# Minibinder design against a bacterial sugar phosphate isomerase/epimerase

Target, a bacterial sugar phosphate isomerase/epimerase (possibly one domain of it): MKLAFTTLGCPEWNLDTIISKAVEFDYDGVDFRGYLGEMEIYKLPEFSSDIETTKRKFNEADLEIPCFSSSIRLFTTSNKELESFKEELRQYGRLCQEFNTPFIRVFGGGIGEISRAEAIDFVKNNHERKLLTS

Starting binder: HYIDFKGWELVEGVIFQYDEKKDIFYFLLLIEDPDGKYHNFVATLDKDNKWKFIPITPKEVIEIYKKYSDDFKLSNN

Structure prediction before any mutation:
């Protein structure tokens, strides 16, 4: 089992400090929940213009990134908000490709704003369920 | 068919797949109903911003994590 160090609660730690601490405490990876007080970390140089340096530092430290945590509140009826969330997700998706990261964490709260969802049709379609889990 | 999610709360959610060709996002969701019971779903958000929810079993949740997580233990909220 591999363990990940979360960046939640250390908003002033720079990248070298995060990596140094993860190695010192014998973690296998880093779960980024913000960086330097920014939740949209793909806007910061270490995850954009300087990303190749960041990738090298993680590779040299034998550290992985198993998850990026977004600040996205998922359930909304506003198409404008949804299109904004989808763009944020695509930006995190780019980071996932760079670091072979399998998951992007999202947050929500009340689901009731999407007052009805078409769930039952997919439950009755056993083929679709098998494709998702195979 | 439709589910009325009034009073339901998202407990935990991750995206585990994006179909770039079709612009479909795939989510693994843990949702709490108003009675405090937990339900697992795969959810999709398509190019027209339409949600679909597929109830899944705890075994299917484990299978998705095994397929994508590379043996990491992910934090819960």
């Amino acid at each position: 089992m591999k363990l990940a160090f979360t960046t939640l609660g250390c908003p002033e730690w720079n990248l070298d400090t995060i990596i140094s601490k993860a190695v010192e405490f014998d973690y296998d990876g880093v779960d980024f929940r913000g960086y330097l007080g920014e939740m949209e970390i793909y806007k910061l140089p270490e995850f954009s213009s300087d990303i190749e340096t960041t990738k090298r530092k993680f590779n040299e430290a034998d550290l992985e990134i198993p998850c990026f945590s977004s600040s996205i509140r998922l359930f909304t009826t506003s198409n404008k908000e949804l299109e904004s969330f989808k763009e944020e997700l695509r930006q995190y998706g780019r980071l996932c490709q760079e670091f072979n990261t399998p998951f992007i964490r999202v947050f929500g709260g009340g689901i009731g704003e999407i007052s009805r969802a078409e769930a039952i049709d997919f439950v009755k379609n056993n083929h679709e369920r098998k494709l998702l889990t195979s | 068919h439709y589910i009325d999610f009034k009073g339901w709360e998202l407990v935990e959610g991750v995206i585990f797949q994006y179909d770039e060709k079709k612009d479909i996002f795939y989510f693994l969701l843990l949702i709490e109903d108003p009675d405090g019971k937990y339900h697992n779903f795969v959810a999709t958000l398509d190019k027209d911003n339409k949600w679909k929810f597929i109830p899944i079993t705890p075994k299917e949740v484990i299978e998705i994590y095994k397929k994508y997580s590379d043996d990491f233990k992910l934090s819960n909220n």

All structures and binding outcomes here are computed predictions, not measurements.

## Y2->S, I54->K, S69->L

With Y2->S, I54->K and S69->L, the binder's predicted grip is looser than that of its parent, the best design so far. Loop residue Y2 rests on target R116 and strand residue I54 on target F122, and neither replacement keeps a steady contact. L69 touches target F103, as serine does. Lost packing may explain the decline, though the mutations are not separated. The starting design remains the parent.

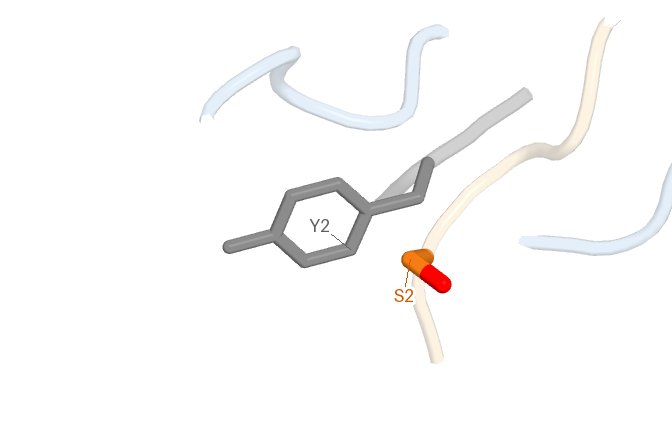
Y2->S with the old binder laid onto the new pose, old side chain gray and new orange; target residues, blue in close-ups, are too distant to draw. Here and below, any dashes link polar atoms that lie close in one sampled model; the discussion ignores those that don't recur across predictions.

## E9->Y, E60->D, E63->Q

With E9->Y, E60->D and E63->Q, the binder is predicted to hold the target about as firmly. Strand position 9 trades a hydrogen bond to the backbone of target G110 for packing on target G109. In the helix, the shorter D60 still forms the salt bridge with target R129, and Q63 settles against target T133. The parent is unchanged.

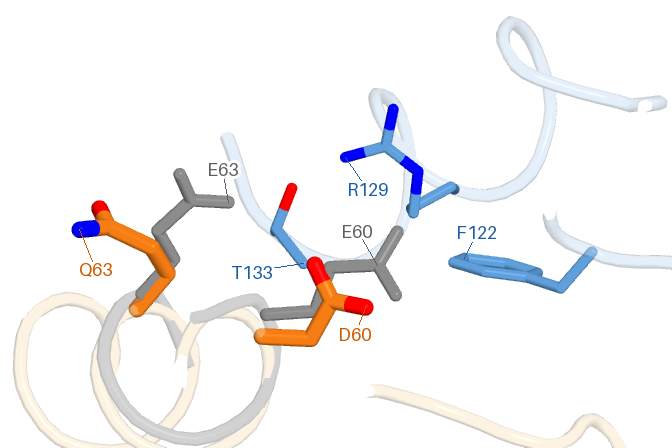
E60->D and E63->Q with target F122, R129 and T133.

## F5->W, I31->R, W51->Y

The F5->W, I31->R, W51->Y variant is expected to bind worse and is dropped. Binder F5 and I31 both cover target I111, but W5 moves to target S115 and I120, and R31 to target F75. Strand residue W51 spans target L74, F75 and I114, whereas the smaller tyrosine keeps only F75, adding a hydrogen bond to its backbone. Uncovering this hydrophobic patch is a plausible cost.

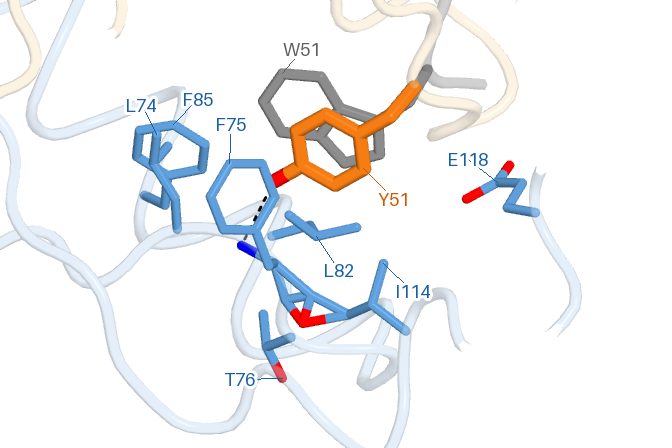
W51->Y with target L74, F75, F85 and I114.

## D4->Q, L10->F, G13->Y

D4->Q, L10->F and G13->Y reduce predicted target engagement, so the parent stays. In the first strand, F10 exchanges target F107 for I111. Y13 retains glycine's backbone bond to target V106 and adds packing on target L74, F75 and V106 through G108. Q4 loses a marginal contact. The added packing does not explain the decline, although two new rings so close together may crowd the strand.

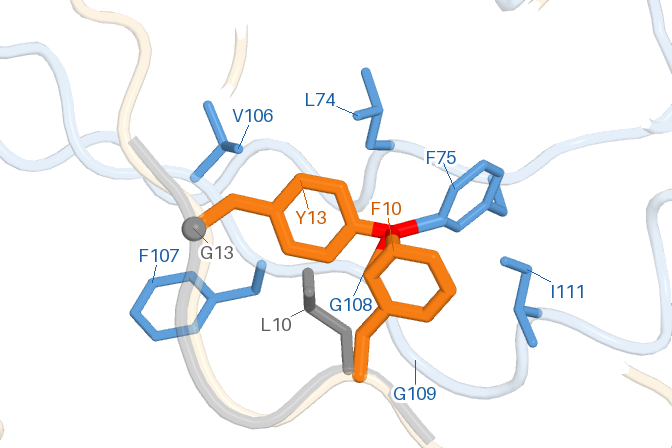
L10->F and G13->Y with target L74, F75, V106, F107 and I111.

## D4->E, F16->Y, E60->D

For D4->E, F16->Y and E60->D, modelled binding is steady, and the parent is retained. Strand residue Y16 still lies on target F103, and its hydroxyl allows a hydrogen bond to the backbone of target L132. D60 again pairs with target R129, suggesting that either acid suffices. E4 has no stable partner.

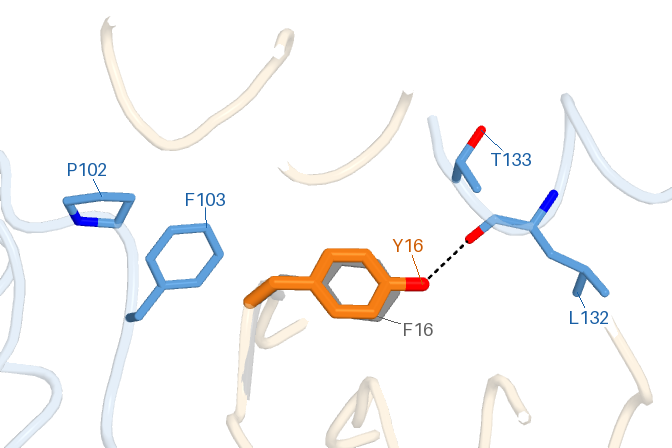
F16->Y with target P102, F103, L132 and T133.

## H1->Q, Y2->K, T57->D

Under H1->Q, Y2->K and T57->D, predicted binding is preserved. The binder's N-terminus gives up contacts with target K124 and R116 and only brushes target A117 and A119. Loop position 57 loses a faint contact with target R129. These side chains appear to contribute little, and the parent stands.

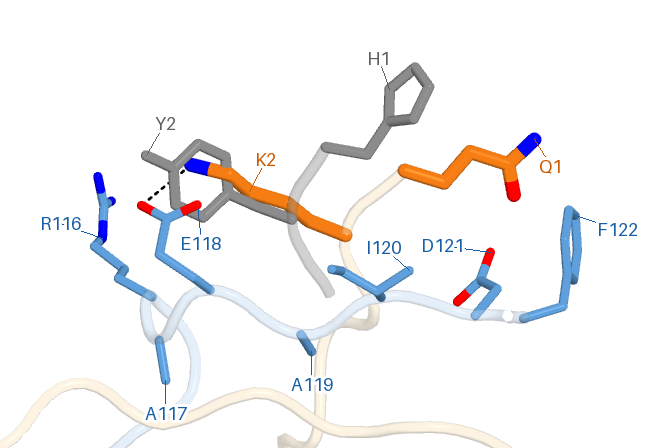
H1->Q and Y2->K with target R116 through F122.

## W8->V, Y68->M, S75->W

The W8->V, Y68->M, S75->W variant has a looser predicted grip and is set aside. Loop position 8 loses its backbone bond to target I111, while M68 stays on target F103. Position 75 gives up a backbone hydrogen bond to target R105, and its tryptophan lands on target K2, D28, E64 and P66. The pose shifts and binder L10 loses its bond to target G109, so disrupted backbone pairing may be responsible.

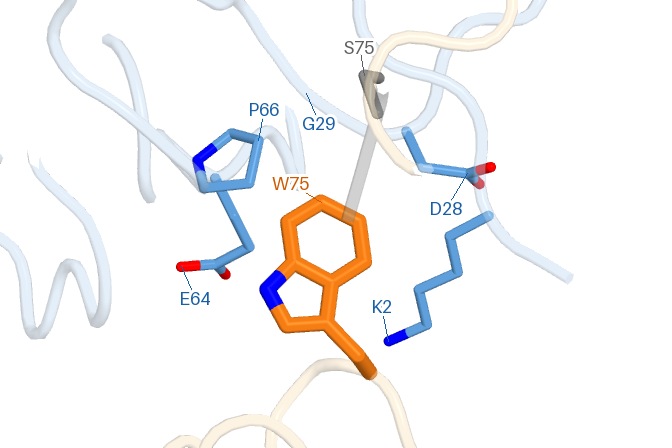
S75->W with target K2, D28, E64 and P66, the old binder laid onto the new pose.

## I15->A, Q17->G, T57->D

With I15->A, Q17->G and T57->D, the binder is predicted to hold the target more firmly, and this variant becomes the parent. Strand residue A15 keeps the backbone bond to target I104 but sheds isoleucine's packing on target L89 and V106. Neither G17 nor D57 has a steady contact. Elsewhere, binder E12 gains a salt bridge with target R105, and binder H1 and N49 gain hydrogen bonds to target A119 and N79. Smaller side chains may let the strand seat better, but no mutation is isolated.

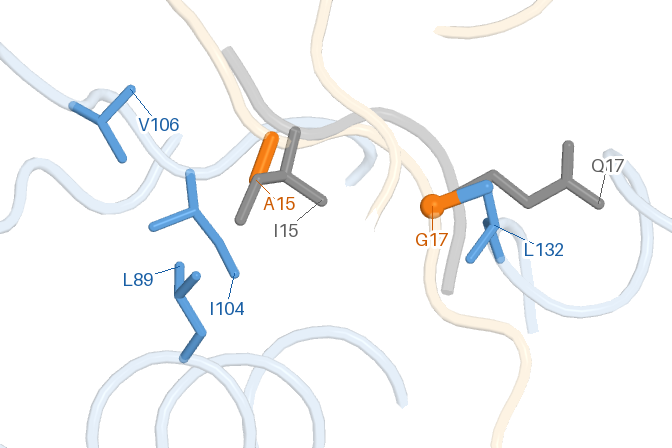
I15->A and Q17->G with target L89, I104, V106 and L132.

## K47->A, P58->L, S69->L

The K47->A, P58->L, S69->L variant is expected to bind about the same and is not kept. Loop residue L69 extends serine's contact with target F103 to target P66 and P102, a nonpolar surface suited to leucine, without a net gain. Position 47 only grazes target K86, and position 58 has no steady contact in either form.

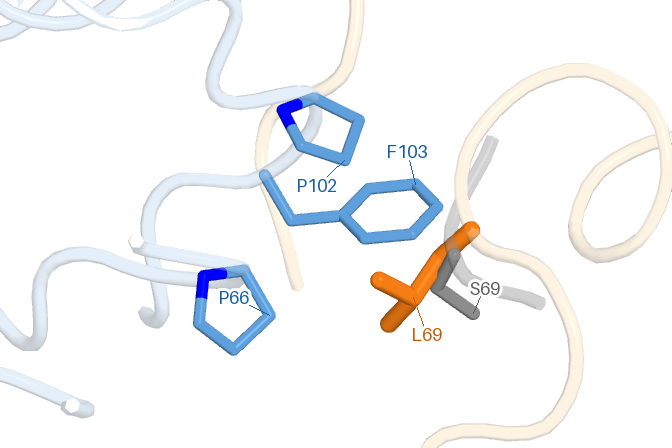
S69->L with target P66, P102 and F103.

## I3->L, F25->L, I54->R

I3->L, F25->L and I54->R lower predicted engagement, leaving the parent in place. L3 keeps isoleucine's contacts. Strand residue F25 reaches target K86, L89 and R90, but leucine reaches only L89, and the binder's nearby hydrogen bonds to K86 and R90 disappear. R54 leaves target I120 and F122 for D121. Reduced packing at either strand position could account for the result.

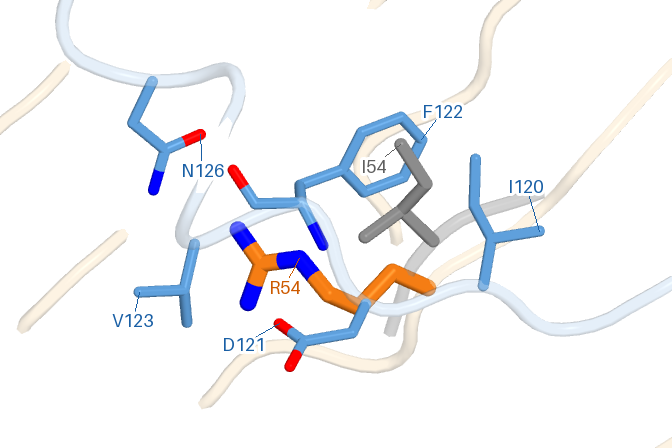
I54->R with target I120, D121 and F122.

## Y26->V, D46->Y, L74->I

For Y26->V, D46->Y and L74->I, modelled binding holds steady. Strand residue V26 still touches target L132, so a ring seems unnecessary there. Position 46 swaps a backbone hydrogen bond to target K86 for a hydrogen bond to target E128. In the binder's tail, I74 keeps target D31 and adds target A4. The parent is unchanged.

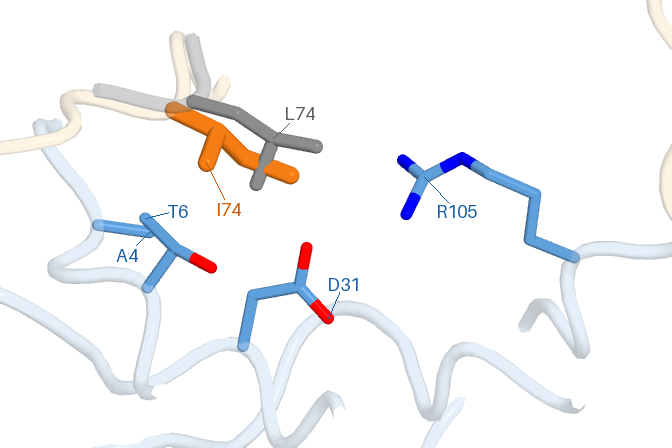
L74->I with target A4, T6, D31 and R105.

## L10->T, F53->Y, K67->N

Under L10->T, F53->Y and K67->N, predicted binding is impaired, and the variant is dropped. The smaller, more polar T10 keeps its backbone bond to target G109 but loses target F107. Strand residue Y53 stays on target F75 but, as the pose shifts, loses phenylalanine's backbone bonds to target E118 and I120. Position 67 has no steady contact either way. Either strand could be the source of the decline.

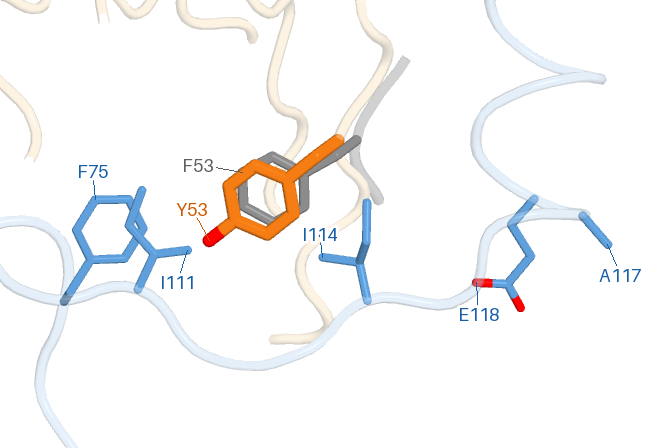
F53->Y with target F75, I114, A117 and E118.

## Y2->S, K47->A, Y68->N

The predicted grip of the Y2->S, K47->A, Y68->N variant is no tighter or looser, so the parent stays. S2 gives up packing on target R116 and E118, again suggesting that this tyrosine is dispensable. A47 brushes target K86, as lysine does. Helix residue N68 still touches target F103 without an aromatic ring.

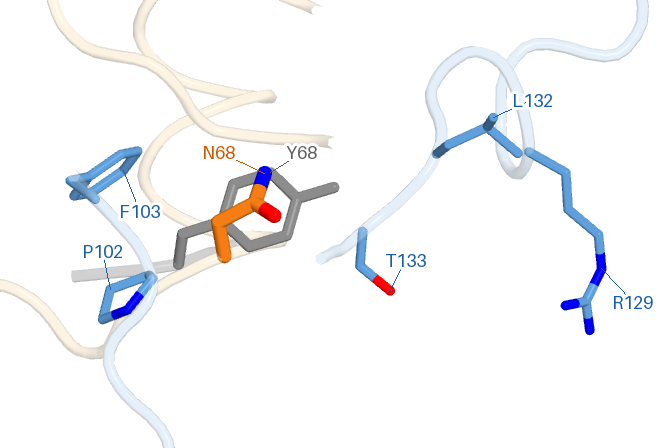
Y68->N with target P102, F103, R129 and L132.

## Y18->D, F53->W, K67->N

With Y18->D, F53->W and K67->N, the binder is predicted to hold less firmly, and the parent is retained. Strand residue Y18 packs on and hydrogen-bonds to target R90. Aspartate does neither, despite its complementary charge, perhaps because it is too short. The bulky W53 keeps target F75 but loses the backbone bonds to target E118 and I120, and the pose shifts. N67 again has no steady partner.

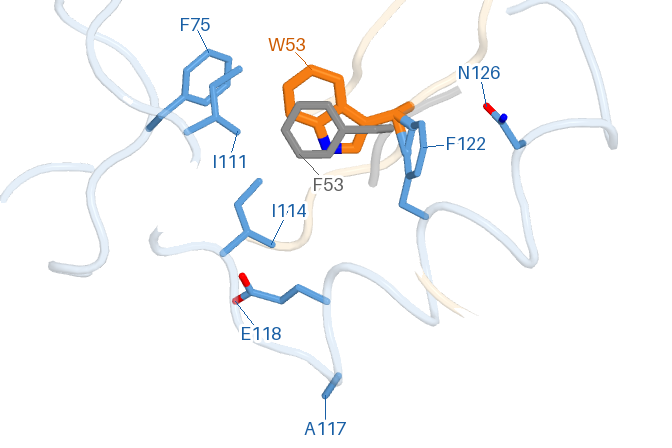
F53->W with target F75, I114, A117 and E118.

## F5->L, A15->G, L29->D

The F5->L, A15->G, L29->D variant is expected to bind far worse and is discarded. L5 moves to target A119, abandoning packing on target I111 and A117 and a backbone bond to target G112. G15 loses the backbone bond to target I104, possibly because glycine makes the strand too flexible. D29 puts a charge beside hydrophobic target L74. The pose shifts, and any of these changes could contribute.

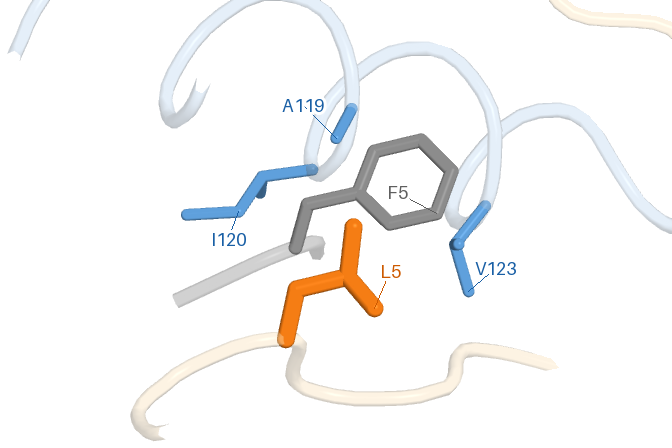
F5->L with target A119, I120 and V123, the old binder laid onto the new pose.

## F5->Y, I31->L, F72->H

F5->Y, I31->L and F72->H leave predicted engagement comparable to the parent's, and are not kept. Y5 and L31, both conservative replacements, still cover target I111. Tail residue F72 lies against target K2 through A4, D28, E64 and P66, whereas histidine moves to target N100 through P102. The tail apparently tolerates more than one placement.

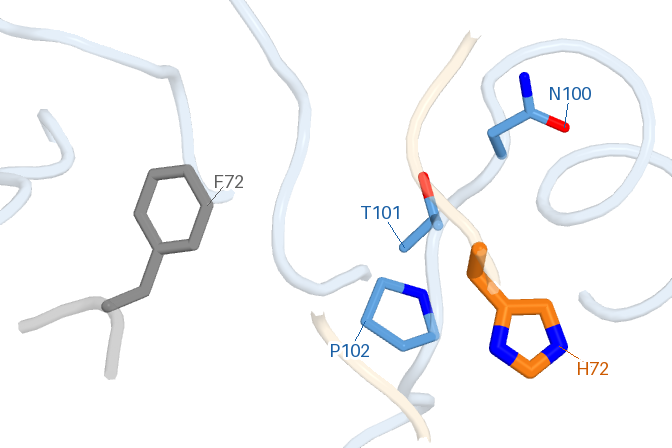
F72->H with target N100, T101 and P102, the old binder laid onto the new pose.

## V14->L, F53->I, I54->E

For V14->L, F53->I and I54->E, modelled binding is essentially level, and the parent stands. Strand residue L14 stays on target F103. I53 loses target F75 and the bond to target I120, but keeps packing on target A117 and its backbone bond to target E118. E54 loses target F122, retains I120 and hydrogen-bonds to the backbone of target D121. An aromatic at 53 seems optional.

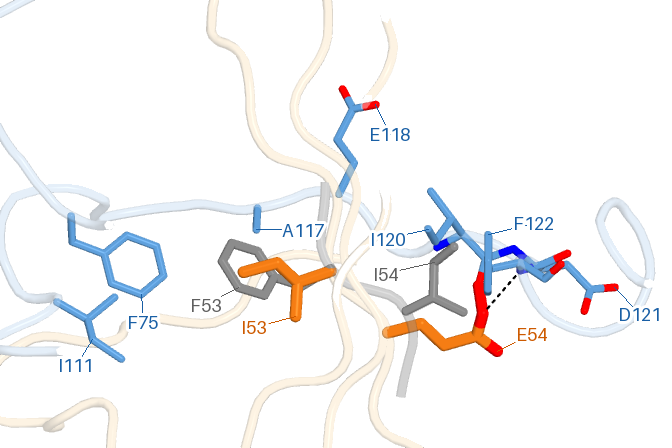
F53->I and I54->E with target F75, A117, E118, I120 and D121.

## H1->R, L10->F, F53->Y

Under H1->R, L10->F and F53->Y, predicted binding is preserved, with no change of parent. R1 keeps the backbone bond to target A119. F10 covers target F75, F107 and G108 as leucine does, though it loses the bond to target G109. Y53 leaves target F75 but this time keeps its backbone bonds to target E118 and I120. The earlier declines involving L10->F and F53->Y may therefore depend on their accompanying mutations.

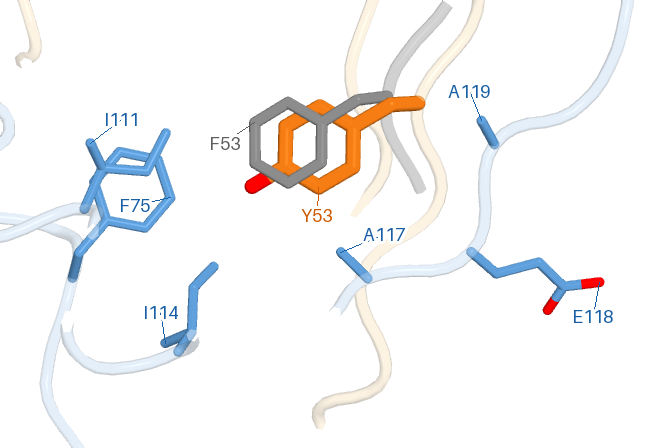
F53->Y with target F75, A117, E118 and A119.

## I54->K, Y68->N, D70->S

The I54->K, Y68->N, D70->S variant has a tighter predicted grip and becomes the parent. K54 keeps isoleucine's packing on target I120 and F122 and adds a salt bridge with target D121, which suits its long aliphatic chain and charged tip. N68 adds target P102 and L131 to F103, while loop residue S70 gives up a salt bridge with target K2. I54->K also appears in the first, weaker variant, where it has no steady contact, and Y68->N in a neutral one, so the gain probably depends on context.

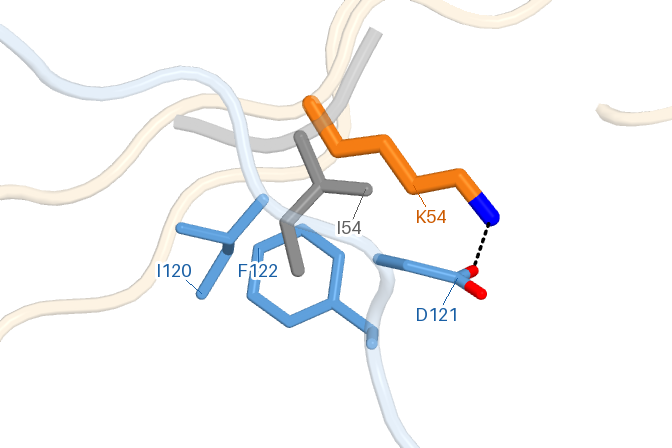
I54->K with target I120, D121 and F122.

## The best design

This last parent is the best overall, carrying I15->A, Q17->G, I54->K, T57->D, Y68->N and D70->S. It is predicted to bind far better than the starting design, with a confidently modelled interface.

Final binder: HYIDFKGWELVEGVAFGYDEKKDIFYFLLLIEDPDGKYHNFVATLDKDNKWKFKPIDPKEVIEIYKKNSSDFKLSNN

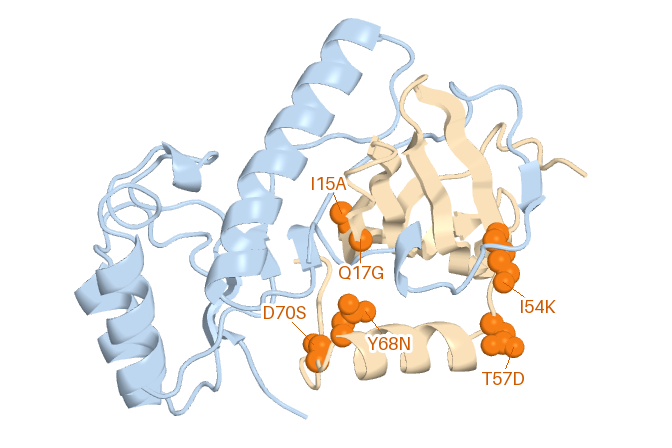
The final complex, with the target pale blue, the binder pale orange and side chains that differ from the start as orange spheres.

## What the predictions favor

The predictions favor backbone pairing along two stretches of the target. Binder positions 8, 10, 13 and 15 pair with target I111, G109, V106 and I104, while positions 1, 3 and 53 pair with target A117 through I120. The best design has small residues at binder positions 13 and 15, glycine and alanine respectively.

Around this pairing, the target appears to want hydrophobic cover. The favored binder has an aromatic at 5 and an aliphatic at 31 for target I111, leucine or phenylalanine at 10 for target F75 and F107, and tryptophan at 51 for target L74, F75 and I114. Binder F25 and Y18 cover the target helix around R90. Position 53 accepts phenylalanine, isoleucine or tyrosine in variants that keep its bond to target E118. Lysine suits 54 when it can both pack on target I120 and F122 and reach D121.

The changes to avoid, all seen only in combination, are charges at binder positions 29 and 31, smaller side chains at 8, 10, 18, 25 and 51, glycine at 15, leucine or tryptophan at 5, arginine at 54, and extra bulk at 13, 53 or 75. Binder positions 1, 2, 47 and 72 look more forgiving.